Target, a DUF433 domain-containing protein: MQVVEPITHIRRDERGVAWIDDSNTKVIEVAMDHVAYGWNAQEIHAAHPHLSLGAIHAALSYYHDHKVQLDEQMERQLENYRKLRAEAPGQLKRESLEKRLGAK

Starting nanobody, numbered sequentially: QVQLQESGGGLVQPGGSLRLSCAASGTISDLDFVGWYRQAPGKERELVASIIFRGGTYYAESVEGRFTISRDNVKNTLYLQMNSLKPEDTAMYYCRDVETDSWGQGTQVTVSS

Co-folded model of the target and the binder:
Amino acid sequence: MQVVEPITHIRRDERGVAWIDDSNTKVIEVAMDHVAYGWNAQEIHAAHPHLSLGAIHAALSYYHDHKVQLDEQMERQLENYRKLRAEAPGQLKRESLEKRLGAK
Amino acid sequence: QVQLQESGGGLVQPGGSLRLSCAASGTISDLDFVGWYRQAPGKERELVASIIFRGGTYYAESVEGRFTISRDNVKNTLYLQMNSLKPEDTAMYYCRDVETDSWGQGTQVTVSS
């Protein structure tokens, strides 16, 4: 009987949200950098130096294995961002992602 | 749906501190787009502080420097630390989850003059 080796670095909480190690960073954050900017793992690492390259590759692997679900979640998060931005203008750092996703 | 329960309100003297908690239960929200609101008697409900997915925070000008919003992803709980409280901070405080448009029942904060 073979033992299935689980992918390291990725854990899911009780609500099904995928997290990277104990870094307080969600998989979807790395996925958004990849989708919005076209960044590879090394470019993402430059922006998130607290994450190892192994952790970033694990997150990108997870994203591609759950792509439909995570892409839909990104659209919902853009909608939620817009709702709160309407109430709290001027302090948000999501402009580049909003421009990329919102142009569609 | 998300159910939100605030706690930690009470009566406090001016200059005092309180820490409000908002426990989230249910199946859908990860508290990525959340805020604390307040409503004083005779006034409209106003946004006090919010957290936006990927780290943005907002504070109303009247509370900036005195209030701190935070969350604990493990406990699925939103916090509002309120320092240097003033009588004008007296209000019913509510937490809200934007993703589900859910509100808690509120917790009263009273700062005696």
């Amino acid at each position: 009987m073979q033992v299935v080796e689980p992918i390291t670095h990725i854990r899911r909480d009780e609500r099904g949200v995928a997290w990277i190690d104990d870094s307080n960073t969600k998989v979807i954050e790395v996925a958004m950098d990849h989708v919005a900017y076209g960044w590879n793992a090394q470019e993402i690492h430059a922006a998130h130096p607290h994450l190892s390259l192994g952790a970033i590759h694990a997150a990108l692997s997870y994203y591609h294995d759950h792509k439909v679900q995570l892409d839909e979640q990104m659209e919902r998060q853009l909608e939620n961002y817009r709702k709160l931005r309407a109430e709290a203008p001027g302090q948000l750092k999501r402009e580049s992602l909003e421009k990329r996703l919102g142009a569609k | 749906q998300v159910q939100l329960q605030e706690s930690g309100g009470g009566l406090v003297q001016p200059g005092g501190s309180l820490r409000l908690s908002c426990a989230a239960s249910g199946t859908i929200s990860d508290l990525d787009f959340v805020g604390w609101y307040r409503q004083a008697p005779g006034k409209e409900r106003e946004l006090v502080a919010s957290i936006i997915f990927r780290g943005g925070t907002y504070y109303a000008e009247s509370v900036e420097g005195r209030f701190t919003i935070s969350r604990d992803n493990v406990k699925n709980t939103l916090y509002l630390q309120m320092n240097s409280l003033k009588p004008e901070d007296t209000a019913m405080y509510y937490c809200r989850d934007v993703e589900t448009d859910s509100w808690g029942q509120g917790t009263q904060v009273t700062v005696s003059s």

All structures and binding outcomes here are computed, not measured.

The first variant makes I51->L and T57->S in the binder's CDR2. I51 grazes target L84, and T57 has no lasting contact. Applied to this binder, the pair is predicted to be neutral for binding. Neither new residue holds a contact, which may explain why. The starting design remains the parent.

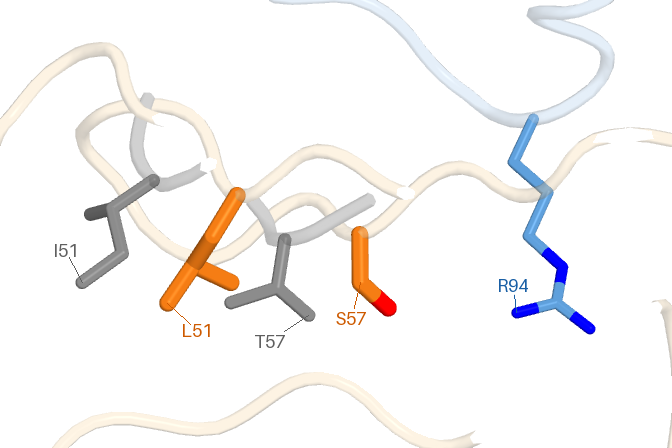
T57->S and I51->L near target R94, with old side chains gray, new ones orange and target residues blue. The close-ups each come from a single predicted structure, whose polar contacts are dashed; the description keeps to bonds found in a majority of the models.

Next come D30->W in CDR1 and I52->L and R54->H in CDR2. D30 salt-bridges target K26, I52 rests against target Y81, L84 and L92, and R54 meets target E29 and D33. Flagging this trio as predicted to be about level with the parent, which stays. The binder shifts, putting W30, L52 and H54 against target V17, Y81 and M32, respectively. New bonds to target N24 and R76 may offset the losses.

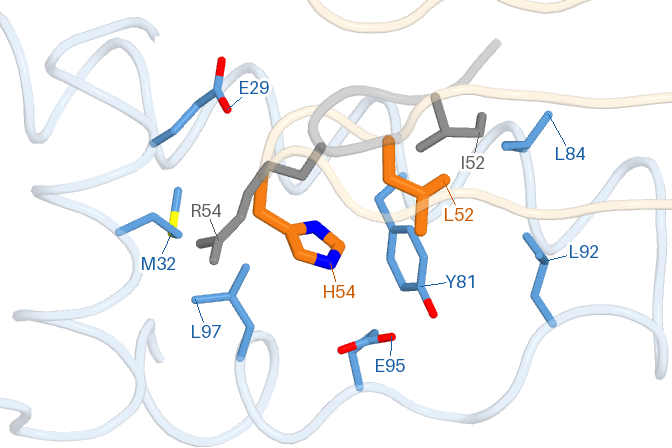
R54->H and I52->L among target E29, M32, Y81, L84 and L92.

F33->W, G55->D and E99->D span all three CDRs. F33 lies against target helix residues Q77, N80, Y81 and L84, G55 has no stable partner, and E99 brushes target R76 and N80. In the model, these changes render the binder far stickier. W33 keeps the packing and hydrogen-bonds to target Q77, D99 bonds to target R76 and N80, and D55 stays free. A broad, hydrogen-bonding indole plausibly suits this helix, but no change is tested alone. All three carry forward.

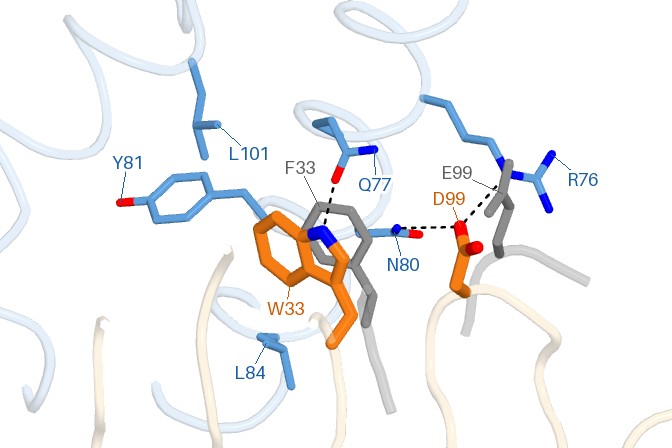
F33->W and E99->D beside target R76, Q77, N80, Y81 and L84.

D32->W replaces a CDR1 residue that salt-bridges target K26. The change is predicted to be strongly detrimental to binding and is dropped. No reliable pose emerges; lost charge and added bulk could both contribute.

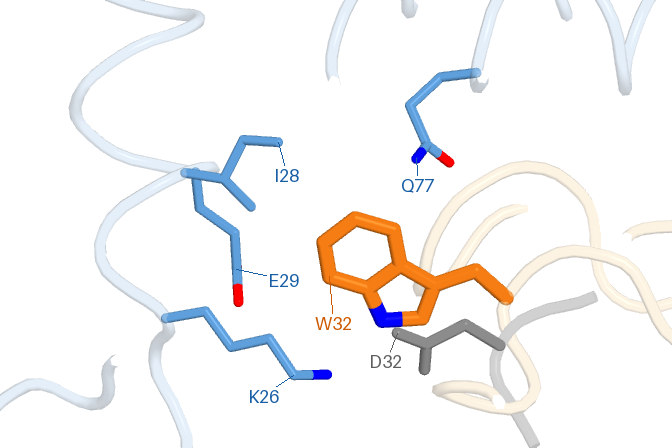
D32->W near target K26, I28, E29 and Q77.

S29->T alters a CDR1 residue that skims target R15. Flagging this variant as predicted to bind tighter than the parent, so it is kept. T29 still only skims R15, while binder R54 gains packing with target W19 and binder T57 a backbone hydrogen bond to target R94. The local contacts do not explain the gain.

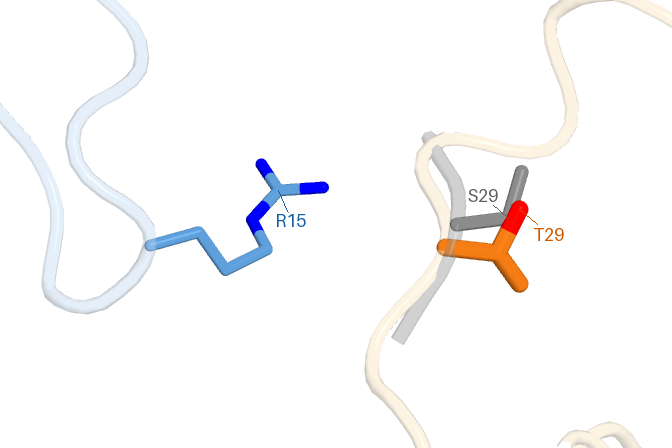
S29->T beside target R15.

D32->L puts a hydrophobic side chain in place of the acid paired with target K26. As modelled, it leaves the binder far less sticky, and the parent stands. The pose moves, L32 leans on target E29, and binder D30 loses its salt bridge to target R15. The acid probably helps position CDR1.

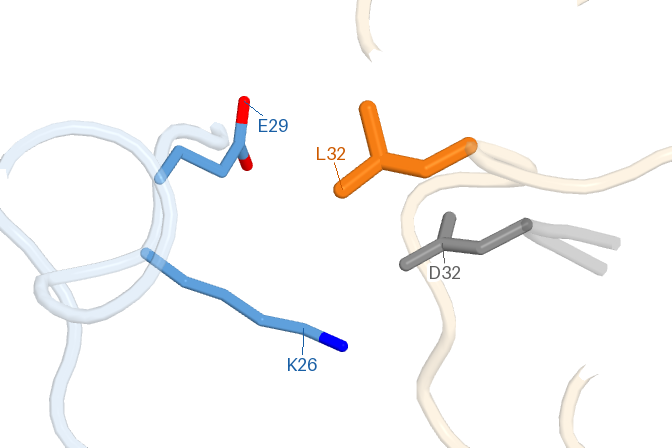
D32->L near target K26 and E29.

The next variant combines T29->I, F53->D and D99->N. T29 grazes target R15, F53 in CDR2 nestles among target I28, E29, M32 and Q77, and D99 bonds to target R76 and N80. The set is predicted to harm binding greatly and is discarded. I29 remains peripheral, D53 pairs with target R94, and N99 keeps only the hydrogen bond to target N80. Lost aromatic packing is a plausible cause, though not isolated.

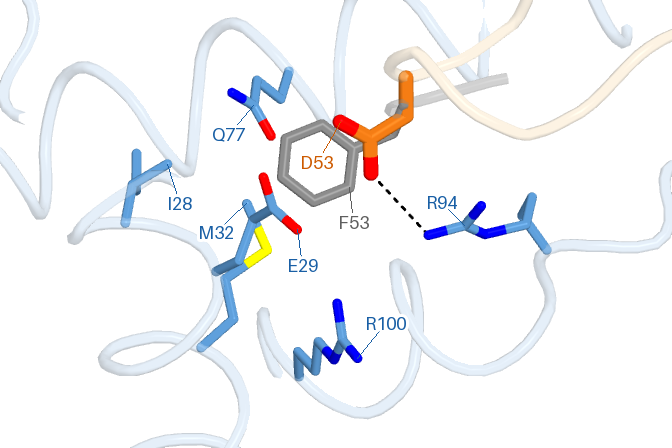
F53->D among target I28, E29, M32, Q77 and R94.

D30->S replaces an acid that bridges target R15 and K26. Flagging this variant as expected to bind much more loosely than the parent, which is retained. The binder shifts and S30 scarcely reaches target K26, suggesting that a hydroxyl cannot replace those charge pairs.

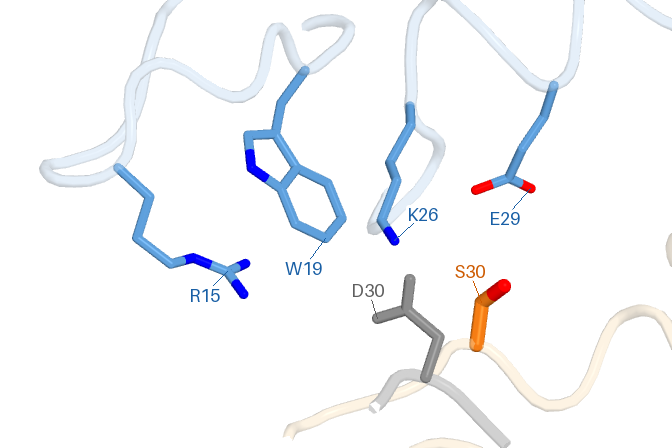
D30->S near target R15, W19 and K26.

I52->F and R54->I in CDR2 accompany R96->H in CDR3. I52 touches target L97, R54 engages target W19, N24, K26 and E29, and R96 salt-bridges target E87. In the prediction, the binder becomes far less sticky, so none is kept. There is no dependable pose. Removing arginines that pair with target acids may be responsible, as may the added bulk at 52.

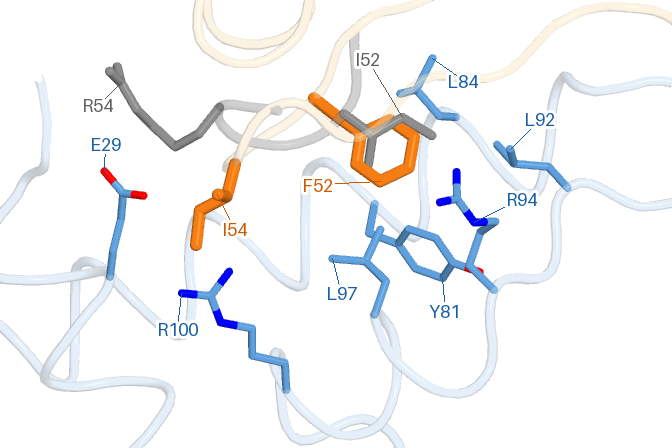
R54->I and I52->F laid onto the parent's pose, near target E29, L84, L92 and L97.

V34->A and D99->S follow. V34 in CDR1 has no persistent contact, while D99 salt-bridges target R76 and hydrogen-bonds to target N80. Applied together, they are predicted to benefit binding, and this variant becomes the parent. A34 stays off the target and S99 only brushes target N80. The contacts do not account for the gain, but the acid at 99 appears dispensable.

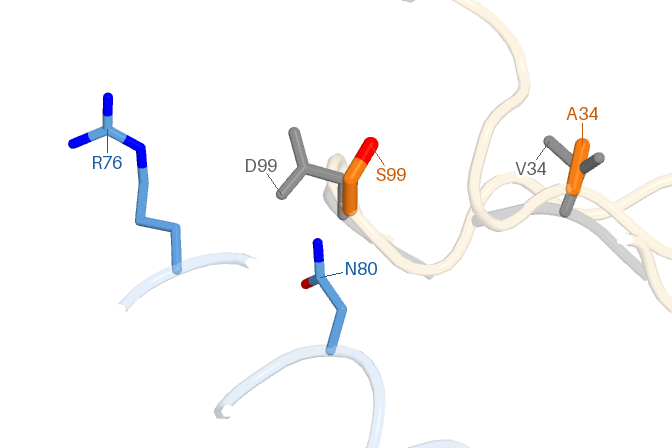
D99->S and V34->A with target R76 and N80.

D30->A trims the side chain that pairs with target R15 and K26 and rests on target W19. Flagging this variant as predicted to be far looser than the parent; it is dropped. No convincing pose forms. Like serine, alanine probably offers too little in exchange for the salt bridges.

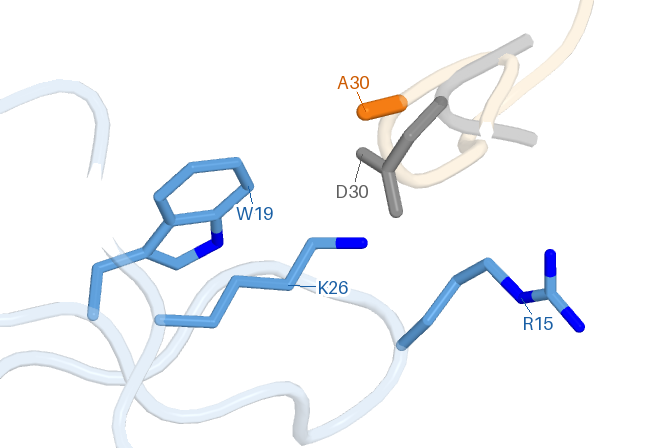
D30->A near target R15, W19 and K26.

F53->Y and Y58->P both fall in CDR2. F53 sits against target I28, E29, M32 and Q77, and Y58 against target A88 and L92. In the model, the pair renders the binder much less sticky and is set aside. Without a trustworthy pose, a poorly accommodated hydroxyl at 53 and a proline-distorted backbone at 58 both remain possible causes.

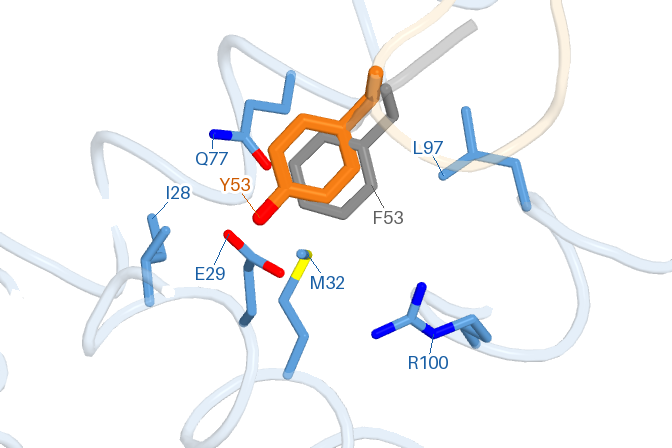
F53->Y among target I28, E29, M32 and Q77.

D32->N swaps the acid facing target K26 for an amide. This is predicted to be highly detrimental to binding, and the parent stays. The pose is unresolved. Asparagine nearly matches aspartate in size, so charge is the likely requirement.

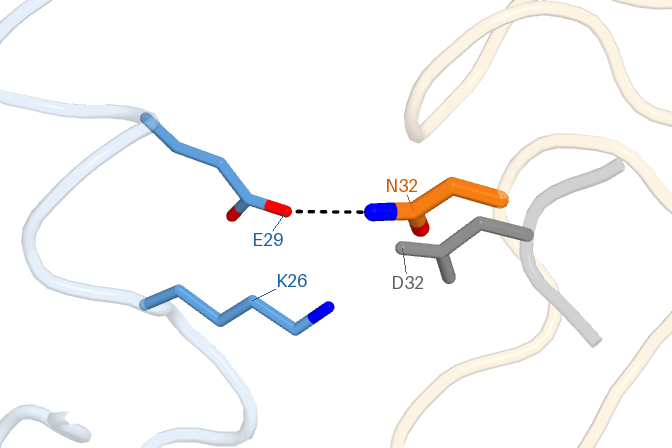
D32->N beside target K26 and E29.

T29->S, I51->L and F53->H come together. T29 and I51 lightly touch target R15 and L84, respectively, and F53 covers the patch around target I28 and M32. Flagging the set as expected to be much looser than the parent, which stands. S29 and L51 remain marginal. H53 touches target M32 and hydrogen-bonds to target Q77, while binder W33 loses its bond to Q77. The smaller, polar ring may cover this patch poorly.

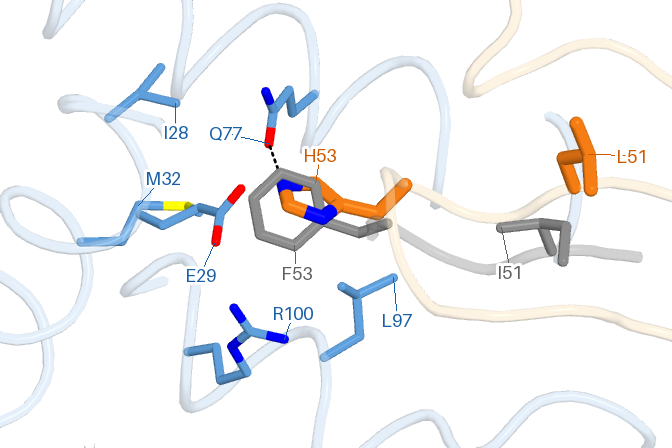
F53->H and I51->L with target I28, E29, M32 and Q77.

T29->E, D30->E and F53->D alter the residue grazing target R15, the acid bridging target R15 and K26, and the ring against target I28 and M32. As computed, they make the binder far less sticky and are not kept. Binder E29 stays peripheral, E30 pairs with target R15 but not K26 and sits near acidic target D13, and D53 bonds to target Q77 and R94. Altered reach at 30 and lost hydrophobic packing at 53 may both matter.

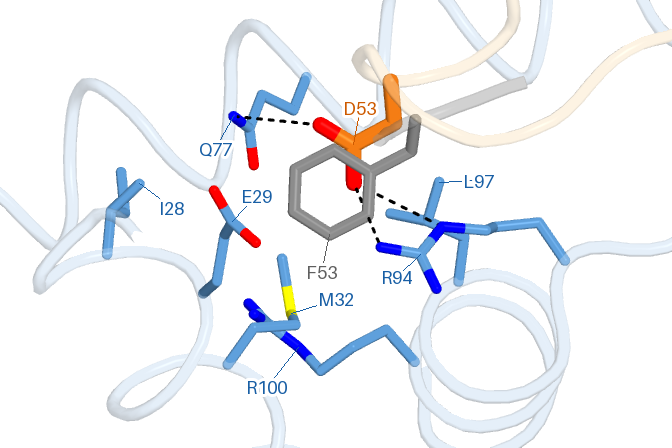
F53->D near target I28, M32, Q77 and R94.

T29->D and Y58->D join S99->P. T29 and S99 skim target R15 and N80, respectively, while Y58 rests on target A88 and L92. The combination is predicted to be detrimental to binding, leaving the parent in place. D29 only brushes target R15 and K26, D58 meets target Q91, and P99 contacts target N80 and K83. Trading a ring for an acid beside hydrophobic residues is one possible cause.

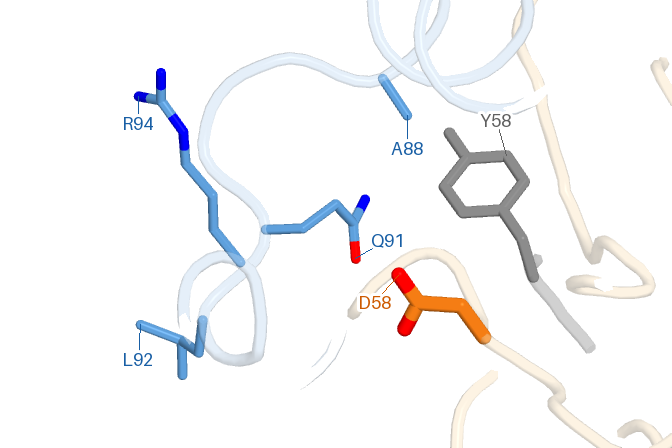
Y58->D near target A88, Q91, L92 and R94.

The best design carries S29->T, F33->W, V34->A, G55->D and E99->S: QVQLQESGGGLVQPGGSLRLSCAASGTITDLDWAGWYRQAPGKERELVASIIFRDGTYYAESVEGRFTISRDNVKNTLYLQMNSLKPEDTAMYYCRDVSTDSWGQGTQVTVSS

It is predicted to bind far better than the start, with moderate confidence in the modelled interface.

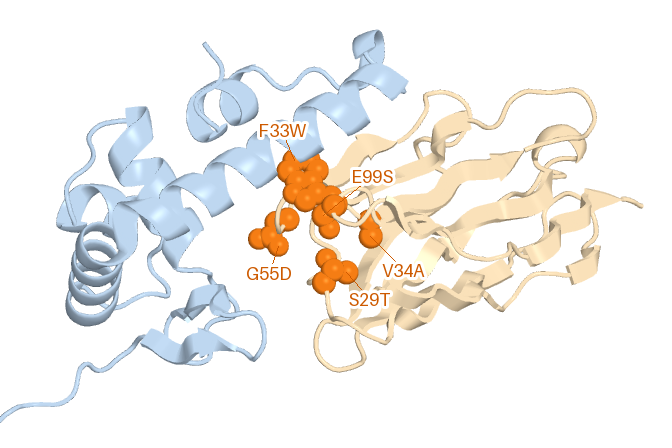
The final complex, target pale blue and binder pale orange, with side chains that differ from the start as orange spheres.

The predictions favor aspartates at binder positions 30 and 32, facing the basic patch of target R15 and K26. Single changes support these most directly, and loss of D30 is tolerated only in a shifted, multiply changed variant carrying tryptophan there. Grouped changes favor tryptophan at 33 along the target helix from Q77 to L84, and phenylalanine at 53 against target I28 and M32. Around these, the preferred model sets binder I52 and Y58 on the hydrophobic surface near target L92, and pairs binder R54 and R96 with target E29 and E87. Threonine is favored over serine at binder position 29, and position 99 appears to need no charge. The predictions argue against neutralizing 32, placing small neutral residues at 30 and, less certainly, making 53 more polar or replacing Y58 or both arginines.